Q: The target is an AlwI family type II restriction endonuclease from Brachyspira aalborgi, possibly a single domain of it: MEELKILASLSNAKSKYDIPEPLRLEYLLALILGKKYGIKKLYSNLIYNENGIPLSYAPAGKIDLEYQDFLFEATMIKNRNQQLNSETTSIARHMKESKDKRQEDLRTMLVAPYIHWDVALFFKFCAKEFESKIAPITISKFIELIENSPNFIDFQINFDNFVKQLLIEQTQNYIDSINFN
The starting design is a 75-residue minibinder: NEEFEEELEALARILDAVMRWVEENENPDKEEVKELFKIIGQLLKNFAKRYGGEDDDEELQELYRRSEEALEEFD

Predicted complex (target, then binder):
Amino acid sequence: MEELKILASLSNAKSKYDIPEPLRLEYLLALILGKKYGIKKLYSNLIYNENGIPLSYAPAGKIDLEYQDFLFEATMIKNRNQQLNSETTSIARHMKESKDKRQEDLRTMLVAPYIHWDVALFFKFCAKEFESKIAPITISKFIELIENSPNFIDFQINFDNFVKQLLIEQTQNYIDSINFN
Amino acid sequence: NEEFEEELEALARILDAVMRWVEENENPDKEEVKELFKIIGQLLKNFAKRYGGEDDDEELQELYRRSEEALEEFD
Repeated sequence: MEELKILASLSNAKSKYDIPEPLRLEYLLALILGKKYGIKKLYSNLIYNENGIPLSYAPAGKIDLEYQDFLFEATMIKNRNQQLNSETTSIARHMKESKDKRQEDLRTMLVAPYIHWDVALFFKFCAKEFESKIAPITISKFIELIENSPNFIDFQINFDNFVKQLLIEQTQNYIDSINFN
Repeated sequence: NEEFEEELEALARILDAVMRWVEENENPDKEEVKELFKIIGQLLKNFAKRYGGEDDDEELQELYRRSEEALEEFD
């Protein structure tokens, strides 16, 4: 899948799409999920032009992407403090979506090029306290999820393994496993 | 503002949960606990800047006070 190759090189200076780099991540996630799993109606809060090219981020307080029981948040933010701010919004959305849908298995994934230790620690504690399937992962691990998940059910199960890993491992070990391997 | 109220409630619940965990856990990881309190304090500061900068919201000020007290007591 060409989109996975583009996603794998997203941190390079070059872009294969005429899209601002931050929006490119959210767009590629939507394209990859749609192509891999045959999803025709992936819910996206991105604003698109008439040619289907993203023009802007999702409005404040809106999730980037949603499909079935999965909420996806994507950011190119590497700054510790800014990444933390993105994390708290994702958790608030997860809590609200859980209440509105009354689903016990609602999943929330944060995808970023790098995950800071304290961001992962915050997600770990929130996942435990709210008994929620929420975890931060890197772009490289998202690519592995797609490559190792022939269908969306396997994608869900493989994501649940990241949630379990986050809850069980020391936070530094989790971070080392997703940021570099 | 619904986003403001939702995020503030989440931060309040997390602070309460950390305090409860410290009280109930025989051997908490002291570094993780201290960092969680610092993260909550930092998030509250960033939250105030993001939604108003000079917000006198009573609940927000109470959470600041609680997070600072918790960190001092744990130290």
What is the site like?

A: It is almost entirely helical. One stretch of the target, Leu84 to Glu97, is largely polar and includes Thr89, Arg93 and Lys96. Another, Trp117 to Phe130, mixes charged residues with hydrophobic Leu121, Phe122, Phe125 and Phe130. Gln170 and Thr171 complete the site. All structures and binding effects here are predictions from modelled interfaces, not measurements. Each design is compared with its parent, the best binder so far, beginning with a starting sequence that has no reliable pose on the target.

Q: The first design makes E35D and Q42T in the binder's second helix. What happens?

A: The pair is computed to be neutral. Both side chains shorten but stay polar, and the binder still finds no settled position. The parent stays.

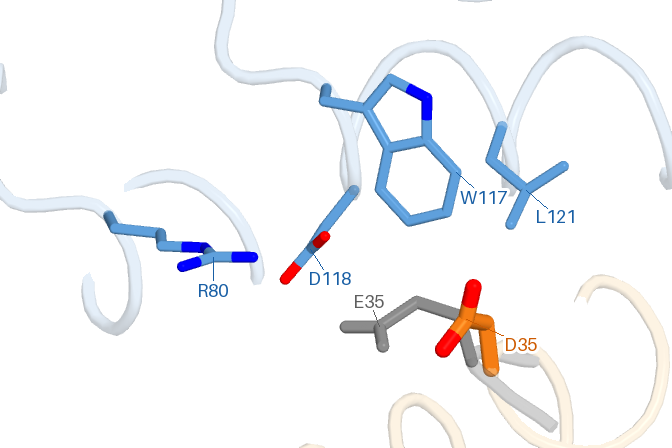
E35D is shown with target Arg80, Trp117, Asp118 and Leu121; in close-ups the old side chain is gray, the new one orange and target residues blue. In every panel, a dashed line is a polar contact in that particular model; the text counts only contacts that most of the models share.

Q: What about I14V in the first helix, with E32M in the second?

A: This design is computed to be unfavorable and is dropped. It trims a hydrophobic side chain and removes a charge, but with no trustworthy pose, contacts cannot explain the result.

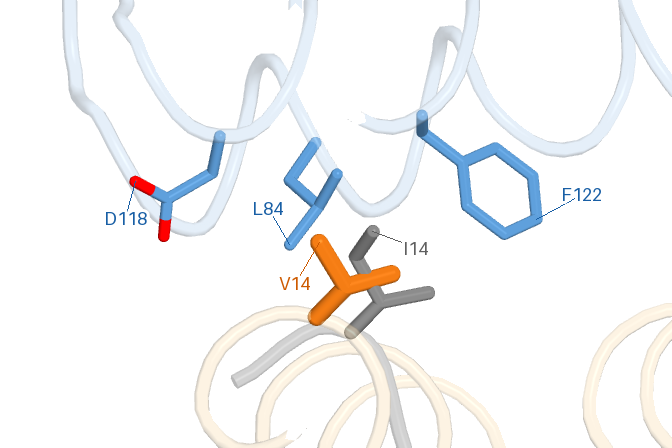
I14V is shown with target Leu84, Asp118 and Phe122, the old binder laid onto the new pose.

Q: And E7N, A17Y and L43S?

A: Together they are computed to be unfavorable. The first helix loses a charge and gains a ring, and the second loses a leucine. Placement remains uncertain, so the cause is unclear and none is kept.

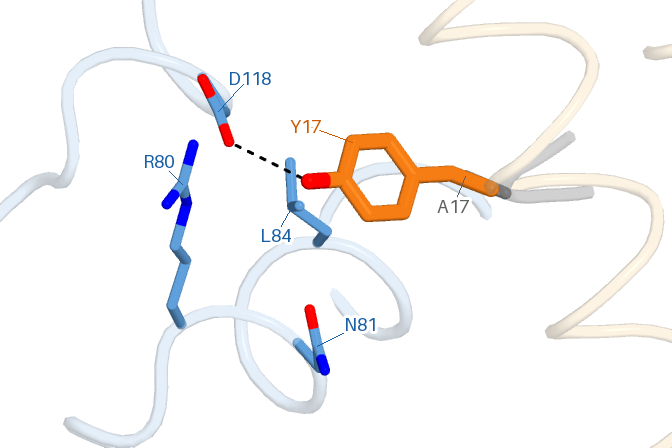
A17Y is shown with target Arg80, Asn81, Leu84 and Asp118, the old binder laid onto the new pose.

Q: What does R13L do alone?

A: Its computed effect is neutral. Replacing this first-helix charge with a hydrophobic group yields no definite docking, and Arg13 stays.

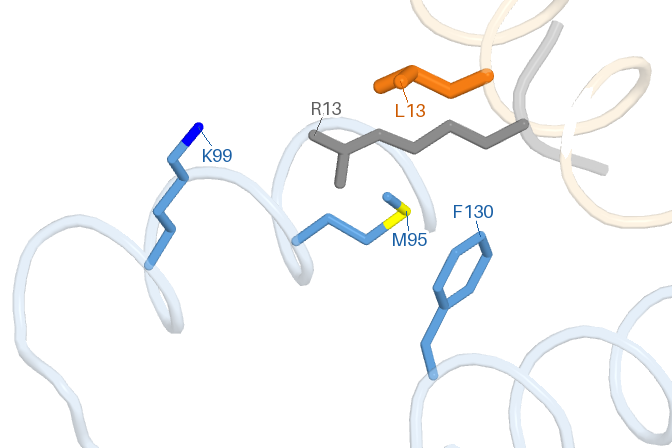
R13L is shown with target Met95, Lys99 and Phe130.

Q: How do E3Y, E6K and L43S fare?

A: The combination is computed to be unfavorable. The first helix loses acidic groups and position 43 turns polar, but again there is no dependable interface to interpret. The starting sequence remains the parent.

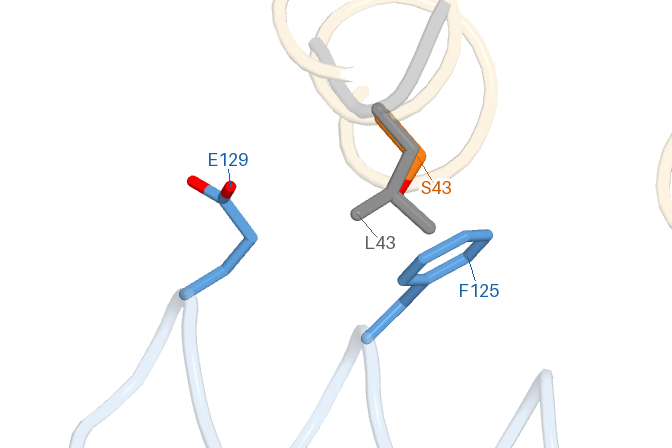
L43S is shown with target Phe125 and Glu129, the old binder laid onto the new pose.

Q: What comes of A10F with I14V?

A: These changes are computed to be strongly favorable and give a new parent. The binder now has a defined pose. Its Phe10 packs against target Thr89, Ala92, Arg93, Lys96 and Phe130, while Val14, a turn along the helix, meets target Phe122, Phe125 and Phe130. A ring can reach much more surface than alanine, including the carbon stems of arginine and lysine. That suggests Phe10 acts as an anchor, though neither change is tested alone.

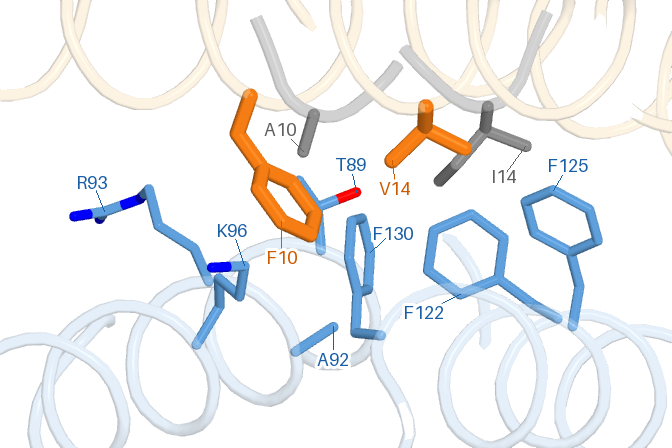
A10F and I14V are shown with target Thr89, Ala92, Arg93, Lys96, Phe122, Phe125 and Phe130.

Q: What about E7D?

A: This single change is computed to be strongly favorable and is carried forward. Binder Glu7 packs on target Arg93 and forms a salt bridge with it. Asp7 keeps the bridge and lies against target Thr89 and Ser90. Binder Leu11 and Ile39 also gain target Phe122, Phe10 leaves Thr89, and binder Arg50 moves its backbone hydrogen bond from target Asn85 to Ser86. The shorter acid may let both helices seat better.

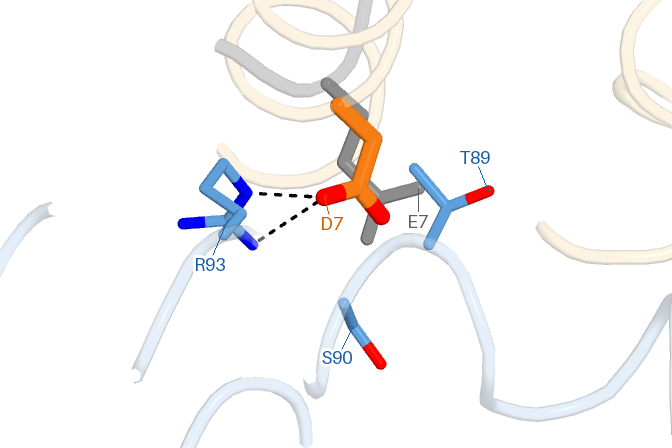
E7D is shown with target Thr89, Ser90 and Arg93.

Q: How does a design with E6D, I39A and L43Q compare?

A: It is computed to be unfavorable, so the parent stands. Binder Asp6 loses the salt bridge that Glu6 makes with target Arg93. Ile39 covers target Leu84, Asp118, Leu121 and Phe122, whereas alanine reaches only Leu84. Gln43 gains a hydrogen bond to target Thr89 but gives up leucine's packing on Asn85 and Phe122. Any of these losses could contribute.

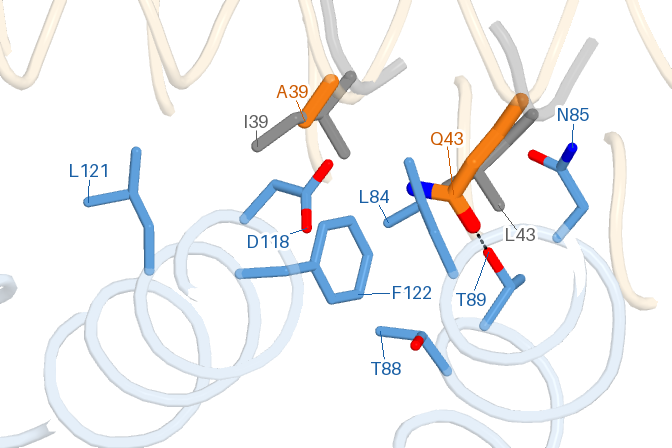
L43Q and I39A are shown with target Leu84, Asn85, Thr88, Thr89, Asp118, Leu121 and Phe122.

Q: And R13E with I39N?

A: The pair is computed to be unfavorable and is discarded. Binder Glu13 turns a like-charge approach to target Lys96 into a salt bridge, and Phe10 gains target Phe122. However, Asn39 only grazes isoleucine's partners and misses Phe122, while binder Glu35 ends up near the similarly charged target Asp118. Lost hydrophobic packing may outweigh the new bridge.

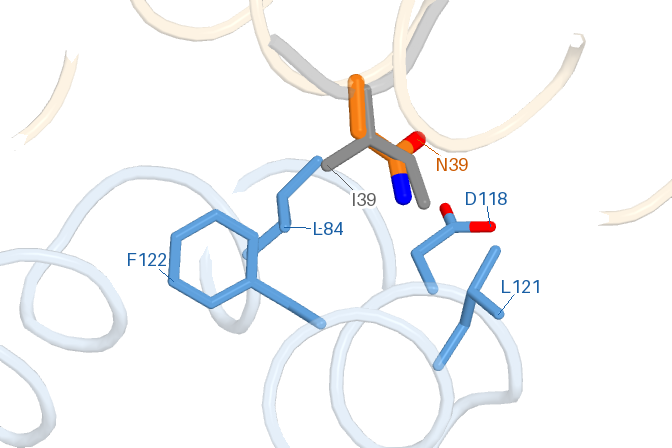
I39N is shown with target Leu84, Asp118, Leu121 and Phe122.

Q: What follows from V18A and L43G?

A: They are computed to be strongly unfavorable. In the parent, Val18 rests on target Phe125 and Leu43 on target Leu84, Asn85 and Phe122. With both cut back, the binder no longer holds a clear pose. Less packing is a likely cause, and glycine may also loosen the second helix. Neither is kept.

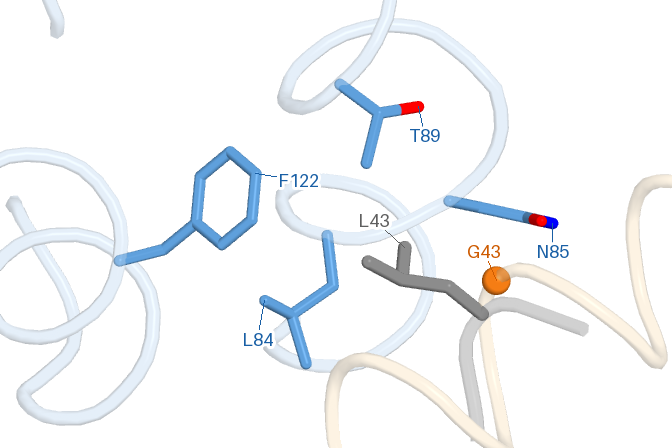
L43G is shown with target Leu84, Asn85, Thr89 and Phe122.

Q: What about D16E, E35G and Q42S?

A: This set is computed to be favorable and becomes the parent. Binder position 16 has no lasting target contact either way. Gly35 only brushes target Trp117 and Leu121, where Glu35 packs on Trp117. Ser42 trades glutamine's packing on target Leu84 for a hydrogen bond to Asn85. Binder Trp21 gains target Lys128 and Glu32 hydrogen-bonds to the backbone of target Thr171, while Asp7 leaves Ser90. Smaller side chains may let the second helix settle, but the credit cannot be divided.

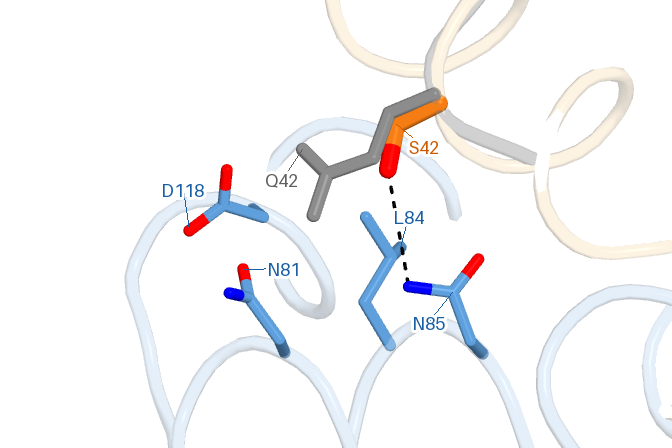
Q42S is shown with target Asn81, Leu84, Asn85 and Asp118.

Q: How do E3Q and E6L turn out?

A: They are computed to make little difference and are not adopted. Both binder glutamates form salt bridges with target Arg93. Gln3 substitutes a hydrogen bond, and Leu6 keeps the packing while removing a like charge near target Glu97. That relief may offset the lost bridges.

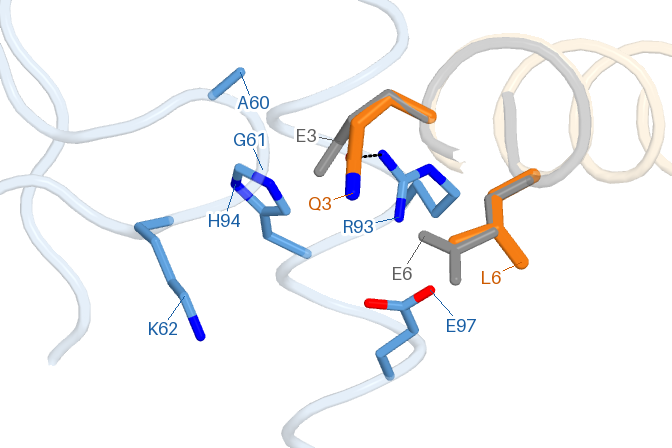
E6L and E3Q are shown with target residues including Arg93, His94 and Glu97.

Q: And R13Q with L43G?

A: That design is computed to be unfavorable and is set aside. Binder Gln13 removes the like charge beside target Lys96, and Asp7 gains a hydrogen bond to target Ser90. Gly43, though, loses target Leu84 and Phe122 and scarcely reaches Asn85. The missing leucine is the likelier cause.

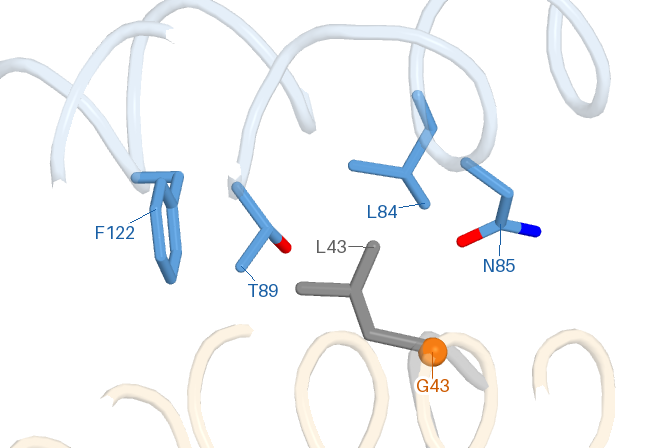
L43G is shown with target Leu84, Asn85, Thr89 and Phe122.

Q: What do S42H and L43M do?

A: The computed result is neutral, leaving the parent in place. Binder His42 preserves the hydrogen bond to target Asn85. Met43 keeps target Leu84 and Phe122, exchanging Asn85 for Thr88. Elsewhere Asp7 regains Ser90, Ile39 loses Phe122, and Arg50 loses its bond to Ser86. Methionine seems to supply enough hydrophobic bulk to replace leucine.

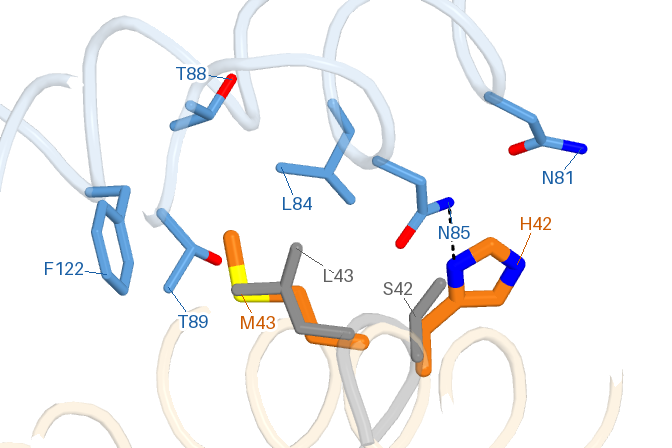
L43M and S42H are shown with target Asn81, Leu84, Asn85, Thr88, Thr89 and Phe122.

Q: What about D7E with R13K?

A: These are computed to be strongly unfavorable and are rejected. Binder Glu7 loses aspartate's contacts with target Thr89 and Arg93, only skimming Thr88. Lys13 has no stable contact, whereas Arg13 sits near target Lys96. Binder Leu11, Trp21 and Arg50 lose contacts too. Given the isolated E7D result, the longer acid is the probable cause.

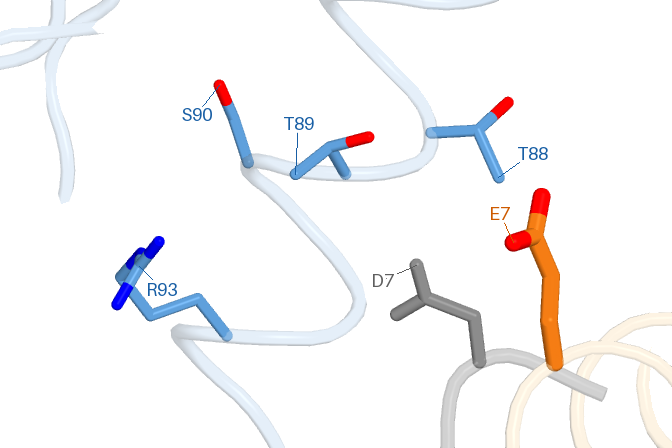
D7E is shown with target Thr88, Thr89, Ser90 and Arg93.

Q: How does V18E fare?

A: It is computed to be neutral, and Val18 stays. Glutamate still packs on target Phe125, perhaps through its carbon stem with the charge facing water. Binder Leu36 shifts from target Leu121 to Phe122, while Phe10 gains target Cys126 and Asp7 gains Ser90.

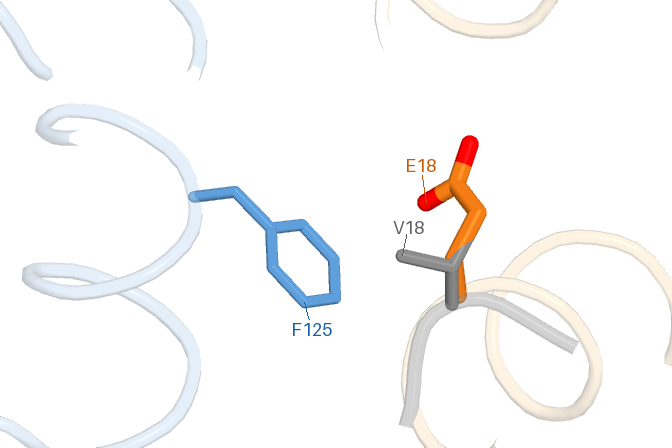
V18E is shown with target Phe125.

Q: And F47L, in the second helix?

A: This change is computed to leave binding about level and is not kept. Binder Phe47 packs on target Thr89, but leucine makes no consistent contact, and Val14 loses target Phe122. The ring at 47 therefore seems dispensable.

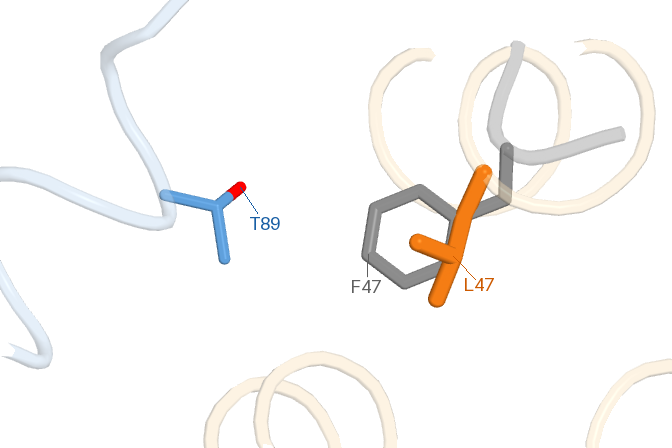
F47L is shown with target Thr89.

Q: What happens with F10S and R20K?

A: The pair is computed to be strongly unfavorable, and the parent holds. Binder Phe10 lies against target Ala92, Arg93, Lys96, Phe122 and Phe130, whereas serine hardly reaches Ala92. Lys20 loses arginine's salt bridge to target Glu129, and binder Glu6 comes away from Arg93. This fits an anchoring role for Phe10, though R20K may share the cost.

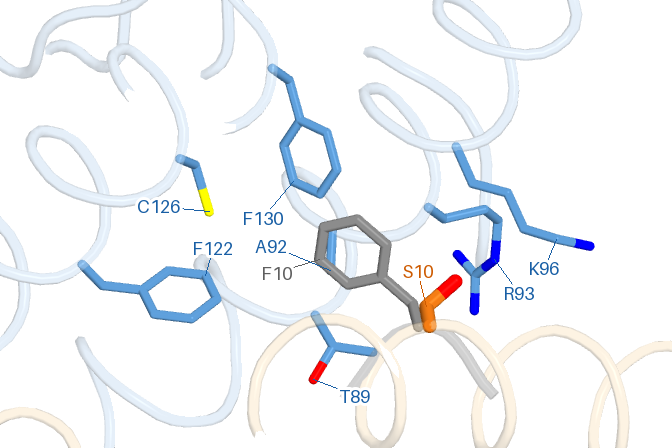
F10S is shown with target Thr89, Ala92, Arg93, Lys96, Phe122, Cys126 and Phe130.

Q: Which design is best overall?

A: The one carrying E7D, A10F, I14V, D16E, E35G and Q42S is computed to be far more favorable than the start, with a confidently predicted interface. Its sequence is: NEEFEEDLEFLARVLEAVMRWVEENENPDKEEVKGLFKIIGSLLKNFAKRYGGEDDDEELQELYRRSEEALEEFD

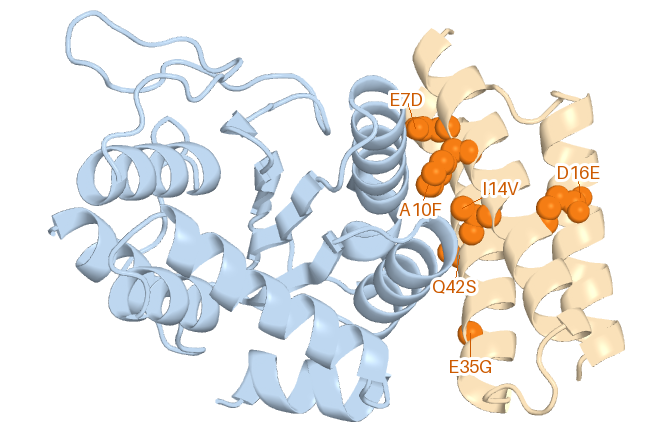
The final complex shows the target in pale blue, the binder in pale orange and side chains differing from the start as orange spheres.

Q: What does this target want from a binder?

A: The predictions favor a hydrophobic face spread over both helices. On the first, that means an aromatic ring at 10, with Leu11 and Val14 helping to cover target Phe122, Phe125 and Phe130. On the second, it means bulky nonpolar side chains near target Leu84, Leu121 and Phe122: Leu36, Ile39, and leucine or methionine at 43.

Around that core, the clearest preference is aspartate over glutamate at 7, facing target Arg93. The best model also pairs binder Arg20 with target Glu129, Glu32 with Lys124 and Thr171, and Ser42 with Asn85, though none is tested alone. Binder positions 3, 6, 18 and 47 tolerate some variation.

The predictions argue against lengthening the acid at 7 or placing small or polar residues at 10, 39 or 43, although the evidence for those three comes from combined changes. In these designs, a new salt bridge or hydrogen bond does not appear to repay lost core packing.